The target was a STAS/SEC14 domain-containing protein.

Target sequence: MIEKIPDLPDNVLGFKAKGTVTERDYETIIIPAVEDLFSRQEKIRFLYHLGEEFTGFEAAAIWDDTKLGMKHLTGWERVAIVSDTEWVRAAIKIFGVVIPGRVRAFHNNEIAEATRWISE

Starting minibinder sequence: SEDEEEEELLEKLIKEAEEFEEIVIERIREIAKKNGEDEEEVEARIKAVKRVFDIVIELIKAAAKNQQ

Predicted complex (target, then binder):
């Protein structure tokens, strides 16, 4: 399940994951929002909170996330991942090498710091 | 059966990931050539893409088995 994080600047999209993140979450919420923002701006910032209520991804959701990330290689100006899940943190740091934008991993207790950084 | 349907989905996603990996690598090379990027930097990015796709494929496999 995905919830949009409110009160972010116009060039920032934020989402919070709870339970299992599904293919439907990506296709009906995340992908449309991201593509809509890219239709208006060349560079965007992304905040993803995979907190204590997050339990995992459907396989198709992992694939949808990967396609979305790689489709816009030069469009990600800043990406903040807030999670204590080690494989998530490891994966996003490697993605940071792939793209020219800036990628940072934050712990769950650093959500305020992540929000400030993504909003700068 | 449910097992066969899950295996077909897994095989489809893995095949799509492998094909897409090649597209992404080619795009990185095209961008690097246009911008005159250093060969060493380009190879580091390609290596990182391959690592990401290796991780993605393993995560897809794990998610299909509900072992996370």
């Amino acid at each position: 399940m995905i919830e949009k994080i409110p009160d972010l600047p116009d060039n920032v999209l934020g989402f919070k994951a709870k339970g299992t993140v599904t293919e439907r979450d990506y296709e009906t919420i995340i992908i449309p929002a991201v593509e809509d923002l890219f239709s208006r701006q060349e560079k965007i910032r992304f905040l993803y909170h995979l907190g204590e209520e997050f339990t995992g991804f459907e396989a198709a959701a992992i694939w949808d996330d990967t396609k979305l990330g790689m489709k816009h290689l030069t469009g990600w100006e800043r990406v903040a991942i807030v999670s204590d899940t080690e494989w998530v943190r490891a994966a996003i740091k490697i993605f940071g090498v792939v793209i020219p934008g800036r990628v940072r991993a934050f712990h769950n207790n650093e959500i305020a710091e992540a929000t400030r950084w993504i909003s700068e | 059966s449910e097992d066969e349907e899950e295996e077909e989905l897994l095989e489809k996603l893995i095949k799509e990931a492998e094909e897409f990996e090649e597209i992404v690598i080619e795009r990185i090379r095209e961008i690097a050539k246009k911008n005159g990027e250093d060969e060493e930097e380009v190879e580091a990015r390609i290596k990182a893409v391959k690592r990401v796709f290796d991780i993605v494929i393993e995560l897809i496999k794990a998610a299909a088995k509900n072992q996370q």

All structures and binding effects described here were computed, not measured.

## Design 1

Swapping binder Ala44 to Gly and Val56 to Phe gave a large loss in predicted affinity relative to the starting design. In helix 2, Ala44 had grazed target Val97, and Val56 had rested against target Thr66. The variant could not be placed reliably on the target. A phenyl ring may have crowded the interface, or glycine may have loosened the helix, but this design did not separate the two.

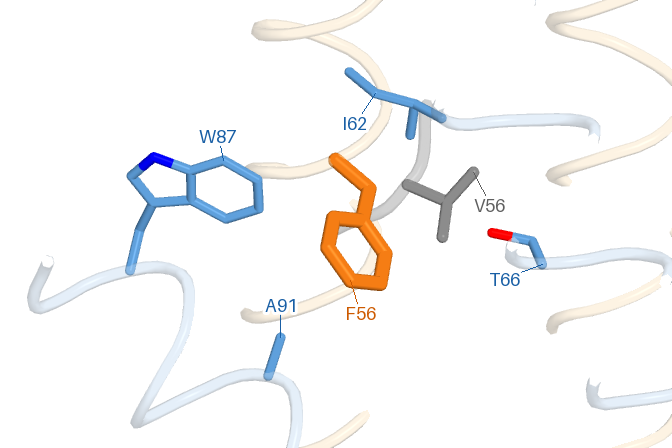
Binder Val56 to Phe, with the old side chain in gray, the new one in orange, and target Ile62, Thr66, Trp87 and Ala91 in blue. In every panel, a dashed line is a polar contact in that particular model; a bond that most other predictions lack is treated as absent in the text.

## Design 2

The prediction was that swapping Ile55 to Ala in binder helix 2 weakened binding. Ile55 had only brushed target Ile94, and the variant yielded no dependable complex. So light a contact did not readily explain the loss. The starting sequence remained the working design.

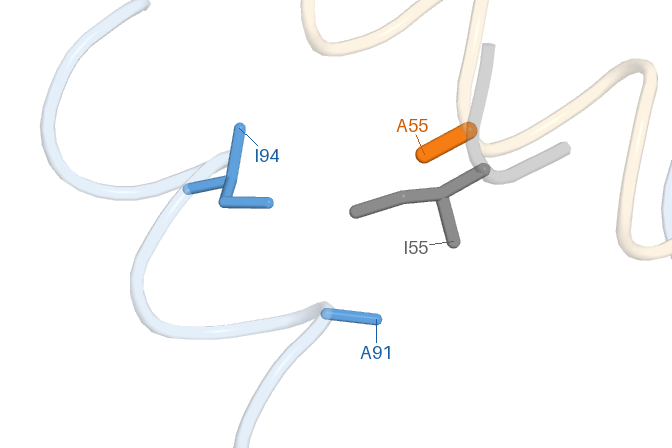
Binder Ile55 to Ala, near target Ala91 and Ile94.

## Design 3

Swapping binder Glu16 to Trp and Ala48 to Lys made modelled binding much weaker. Glu16, in helix 1, had lain against target Trp63 and hydrogen-bonded to it, while Ala48, in helix 2, had met target Val97. The variant's placement was uncertain. Either removing the hydrogen-bonding carboxylate or bringing a long, charged side chain to a nonpolar contact could have been responsible.

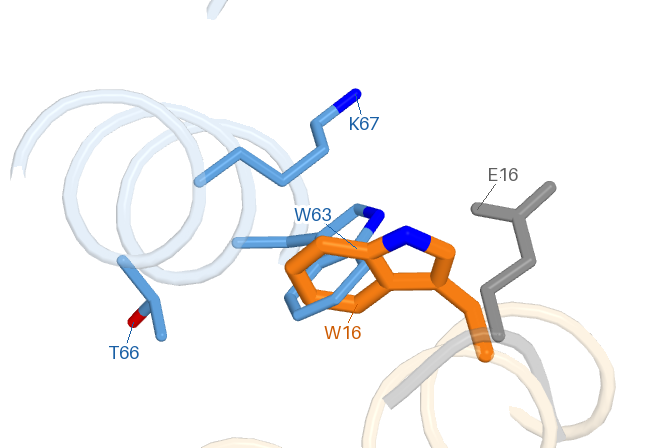
Binder Glu16 to Trp, overlaid on the earlier design's pose, with target Trp63, Thr66 and Lys67.

## Design 4

With Val52 to Tyr in binder helix 2, predicted binding improved greatly. Valine had contacted target Met70 and Ile94; tyrosine kept these and also reached target Ala91 and Phe95. In helix 1, binder Arg27 gained contact with target Leu73, and binder Ile31 with target Leu73 and Thr74. The ring probably filled a hydrophobic space that valine had left partly empty. This variant became the working design.

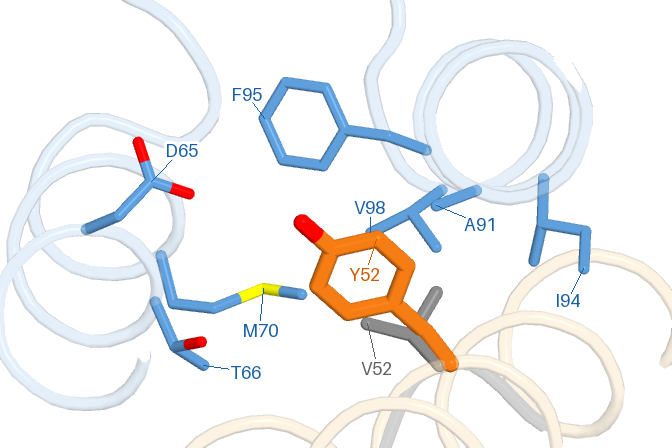
Binder Val52 to Tyr, among target residues including Met70, Ala91, Ile94 and Phe95.

## Design 5

Swapping Ile55 to Phe and Leu59 to Met in binder helix 2 seemed not to matter for computed binding. Phe55 lay against target Trp87, Ala90 and Ala91, where isoleucine had only skimmed target Ala91 and Ile94. Met59 kept leucine's contact with target Trp87 but not with target Ile62. Among other shifts, binder Arg45 lost its hydrogen bonds to the target backbone. Gains and losses may have cancelled, and neither swap was kept.

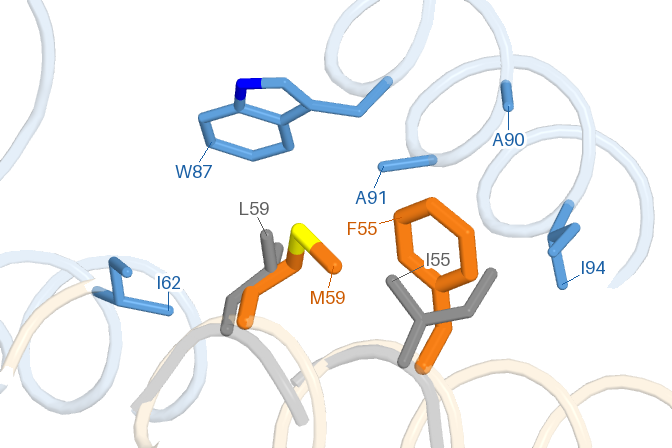
Binder Ile55 to Phe and Leu59 to Met, with target Ile62, Trp87, Ala90, Ala91 and Ile94.

## Design 6

Set against the working design, binder Ala48 to Ser with Ile60 to Tyr was at a large predicted disadvantage. These helix 2 positions had contacted target Val97 and Ile62, respectively, and no reliable pose emerged after the swaps. A polar serine or a bulky tyrosine might each have fitted poorly against these aliphatic partners.

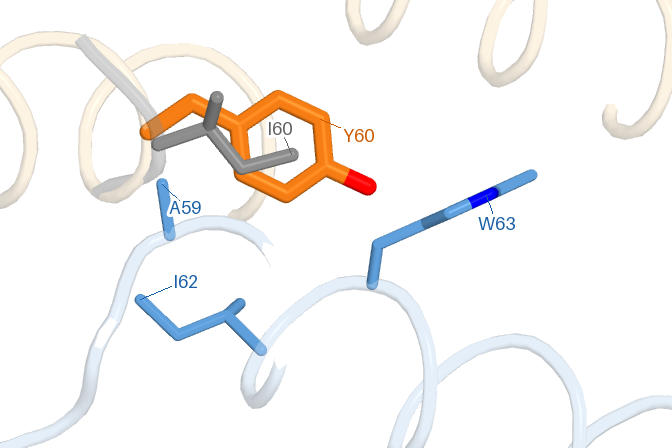
Binder Ile60 to Tyr, near target Ala59, Ile62 and Trp63.

## Design 7

The variant carrying Arg45 to Gln in binder helix 2 showed a loss in computed affinity. Arginine had hydrogen-bonded to the backbone of target Val97 and Ile99, where a helix gave way to a loop. Glutamine instead leaned on target Val98 and bonded to its backbone. Binder Arg27 gained a hydrogen bond to the backbone of target Lys71, but it and binder Ile31 lost their packing at target Leu73 and Thr74. Arginine's reach and charge probably better suited the exposed carbonyls at the helix end.

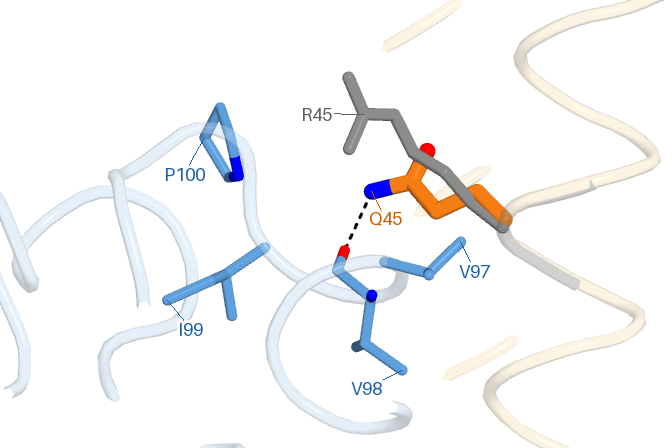
Binder Arg45 to Gln, beside target Val97, Val98, Ile99 and Pro100.

## Design 8

Swapping Val56 to Gly in binder helix 2 was predicted to weaken binding sharply. The valine's packing against target Thr66 disappeared, leaving only a faint contact with target Ile62. Binder Ile31 also lost target Leu73, and binder Arg45 its hydrogen bond to target Ile99. Glycine plausibly left a cavity and made the helix less stable.

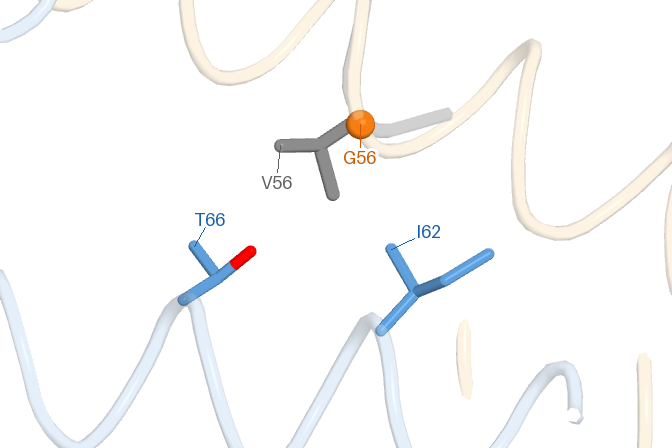
Binder Val56 to Gly, with target Ile62 and Thr66.

## Design 9

Swapping Ala44 to Gly and Arg51 to Lys in binder helix 2 made essentially no difference to modelled binding. Gly44 still grazed target Val97, and lysine, long and cationic like arginine, still lay against target Ile94. Neither swap was carried forward. The tolerance of Gly44 here pointed to Phe56 as the likelier problem in Design 1, although the surrounding sequence differed.

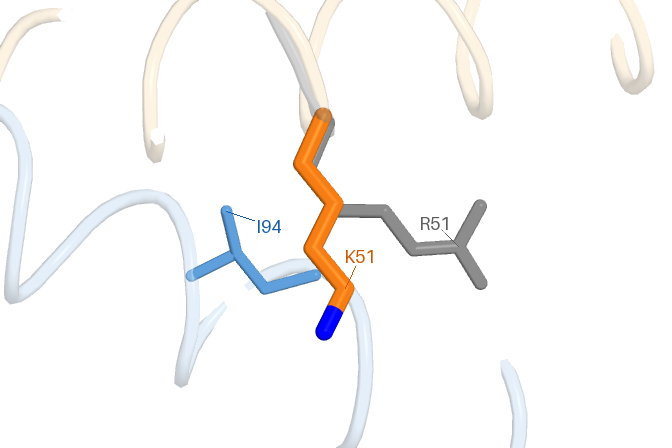
Binder Arg51 to Lys, beside target Ile94.

## Design 10

With Tyr52 to Lys and Ile60 to Met in binder helix 2, predicted binding weakened greatly. Tyr52 had engaged target Met70, Ala91, Ile94 and Phe95, and Ile60 had met target Ile62. The variant had no trustworthy placement. Putting a charge in the ring's hydrophobic site was probably costly, though the methionine could also have contributed.

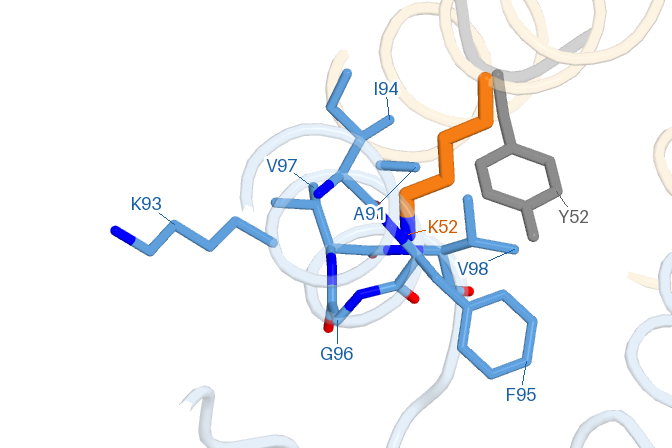
Binder Tyr52 to Lys, overlaid on the earlier design's pose, with target residues including Ala91, Ile94, Phe95 and Val98.

## Design 11

Swapping Ala48 to Leu in binder helix 2 appeared to hurt computed binding badly. Leucine contacted target Val97 as alanine had, but binder Arg27 lost target Leu73, and binder Ile31 lost target Leu73 and Thr74. The larger side chain may have wedged the binder away from that loop. Lysine and serine at position 48 had also accompanied large losses, though only in paired swaps.

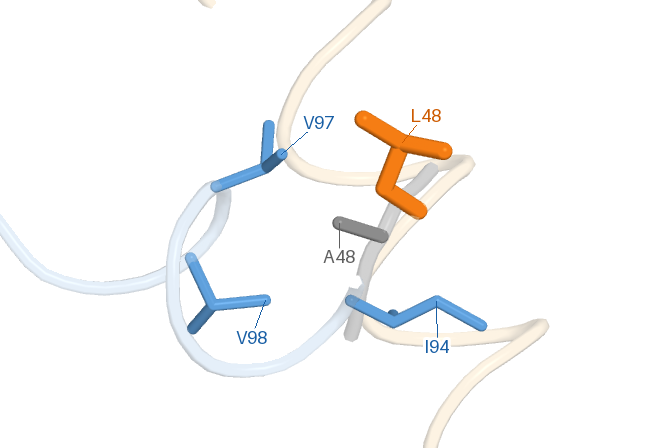
Binder Ala48 to Leu, near target Ile94, Val97 and Val98.

## Design 12

Comparing binder Arg27 to Met with the working design gave the latter a large predicted advantage. This helix 1 arginine had rested on target Leu73, whereas methionine only brushed target Met70. Binder Ile31 lost target Leu73 and Thr74, and binder Arg45 traded its hydrogen bond to target Val97 for packing against target Val98. Arginine's length or charge may have helped seat this part of the helix.

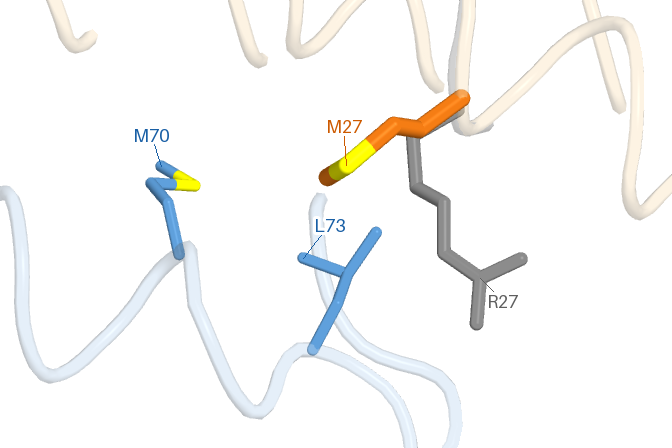
Binder Arg27 to Met, with target Met70 and Leu73.

## Design 13

Assessed against the target, the binder with Tyr52 to Ser showed a large loss in predicted affinity. The ring's broad packing from helix 2 gave way to marginal contacts with target Met70, Ile94 and Val98. The contacts that binder Arg27 and Ile31 had gained in Design 4 vanished too. This supported the inference that filling the hydrophobic site also helped position helix 1.

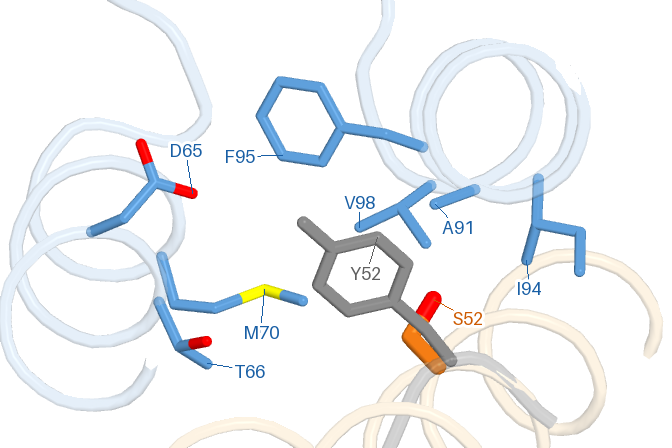
Binder Tyr52 to Ser, among target residues including Met70, Ala91, Ile94, Phe95 and Val98.

## Design 14

Swapping binder Ala64 to Tyr was predicted to leave binding about unchanged. Near the end of helix 2, tyrosine settled against target Ala59, which alanine had scarcely reached, while binder Leu13 lost its contact with that residue. One contact apparently replaced another, and the swap was not kept.

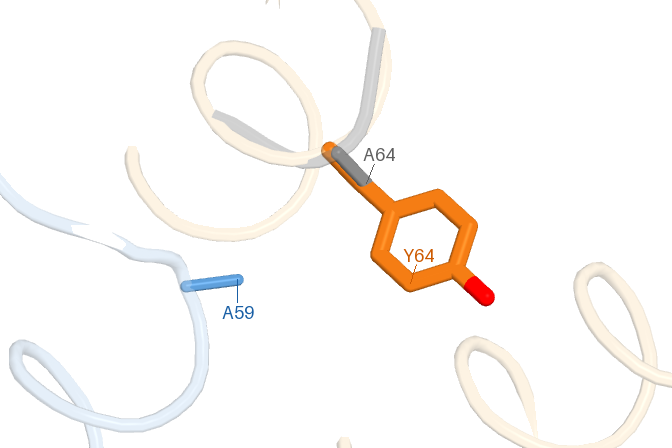
Binder Ala64 to Tyr, beside target Ala59.

## Design 15

Swapping Ile31 to Lys in binder helix 1 made modelled binding weaker. Isoleucine had nestled against target Leu73 and Thr74, whereas lysine only skimmed the threonine. Binder Arg27 lost target Leu73, and binder Arg45 lost its hydrogen bonds to target Val97 and Ile99. A branched, nonpolar side chain probably suited this loop better than a flexible, charged one.

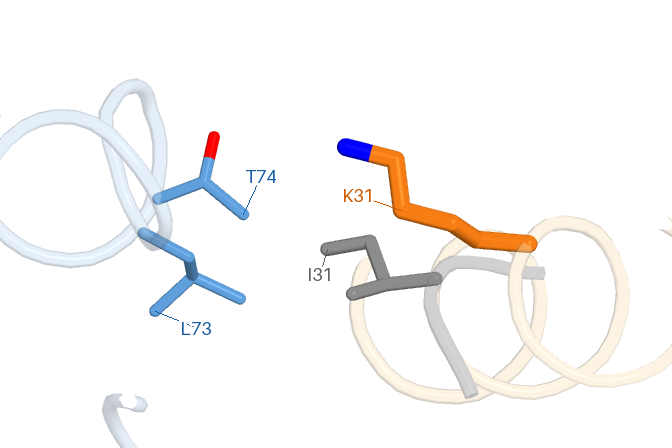
Binder Ile31 to Lys, with target Leu73 and Thr74.

## Design 16

With Arg27 to Tyr in binder helix 1, computed binding fell steeply. Tyrosine gave up the contact with target Leu73 and found no consistent partner. As with methionine, binder Ile31 lost target Leu73 and Thr74, and binder Arg45 lost its hydrogen bond to target Val97. New packing elsewhere, on target Ile94 and Val98, did not compensate. Bulk alone apparently could not replace this arginine.

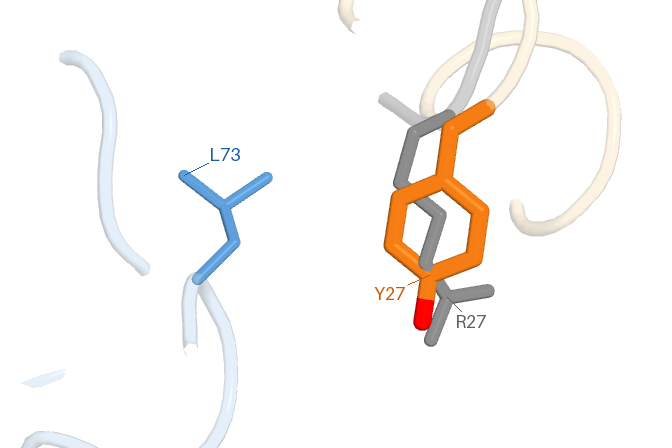
Binder Arg27 to Tyr, near target Leu73.

## Design 17

Swapping Phe53 to Gln in binder helix 2 seemed to damage predicted binding severely. Phenylalanine had pressed against target Trp63, Thr66 and Met70, while glutamine only grazed the tryptophan and threonine. Binder Ala48 and Tyr52 picked up target Val98 and Thr66, respectively, without offsetting the loss. A polar amide was probably a poor substitute for a ring on this largely nonpolar surface.

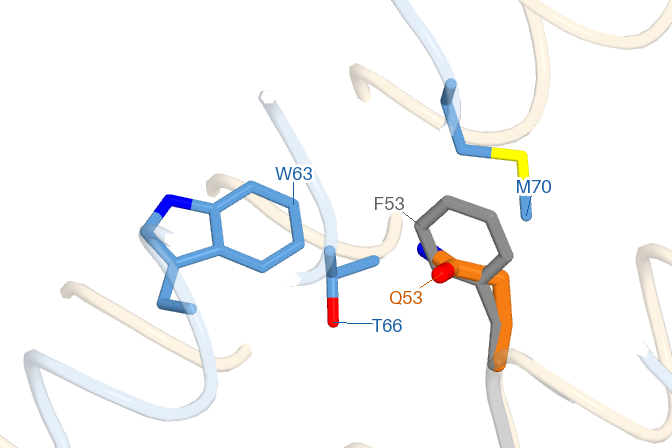
Binder Phe53 to Gln, with target Trp63, Thr66 and Met70.

## Design 18

Against the working design, binder Phe20 to Tyr with Asn35 to Leu held the advantage in predicted binding. Both positions lay in helix 1. Tyr20 kept phenylalanine's contacts with target Trp63, Lys67 and Met70, and Leu35 reached target Pro100, where asparagine had lacked a stable partner. The new nonpolar contact was a plausible source of the gain, but neither swap was tested alone. Binder Arg27 lost target Leu73, so that contact alone did not explain the earlier sensitivity of position 27. Both swaps were kept.

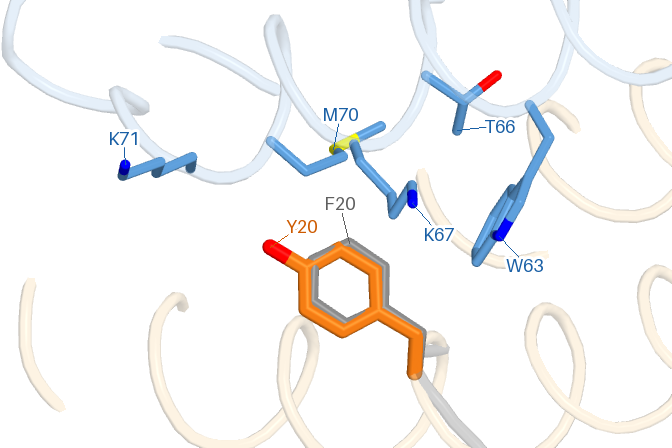
Binder Phe20 to Tyr, with target Trp63, Thr66, Lys67, Met70 and Lys71.

## Final design and target preferences

Design 18 was the best overall, combining binder Phe20 to Tyr, Asn35 to Leu and Val52 to Tyr. It was predicted to bind far better than the starting design, and its interface was modelled with confidence.

Final sequence: SEDEEEEELLEKLIKEAEEYEEIVIERIREIAKKLGEDEEEVEARIKAVKRYFDIVIELIKAAAKNQQ

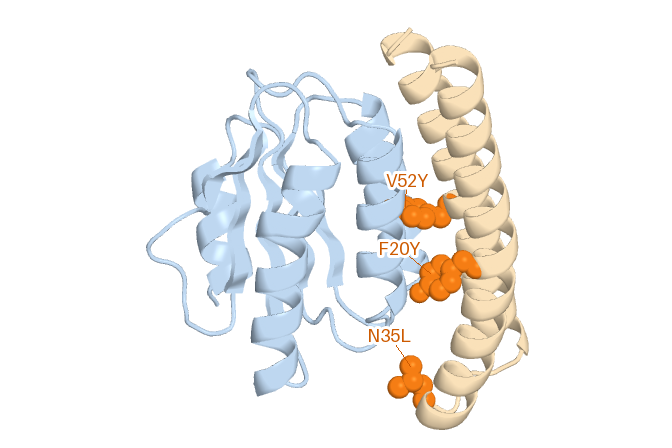
The whole final complex, with the target in pale blue, the binder in pale orange and the side chains that differ from the start as orange spheres.

The predictions favored an aromatic core on the binder: tyrosine at 52 against target Met70, Ala91, Ile94 and Phe95, phenylalanine at 53 against target Trp63, Thr66 and Met70, and a ring at 20 beside target Trp63, Lys67 and Met70. Around it, they favored compact nonpolar residues, with binder Ala48 facing target Val97 and binder Val56 facing target Thr66. Binder Glu16 and Ile60 also appeared worth keeping, although they were changed only in paired swaps.

Toward the target's loops, the predictions favored binder Ile31 on target Leu73 and Thr74, binder Arg45 hydrogen-bonded to the backbone from target Val97 through Ile99, and arginine at binder position 27. Binder Leu35 on target Pro100 was favored in combination with binder Tyr20.

The predictions argued against serine at binder position 52, glutamine at 45 or 53, leucine at 48, alanine at 55, glycine at 56, lysine at 31, and methionine or tyrosine at 27. Designs that added a ring at 55 or 64 made new contacts but brought no predicted benefit.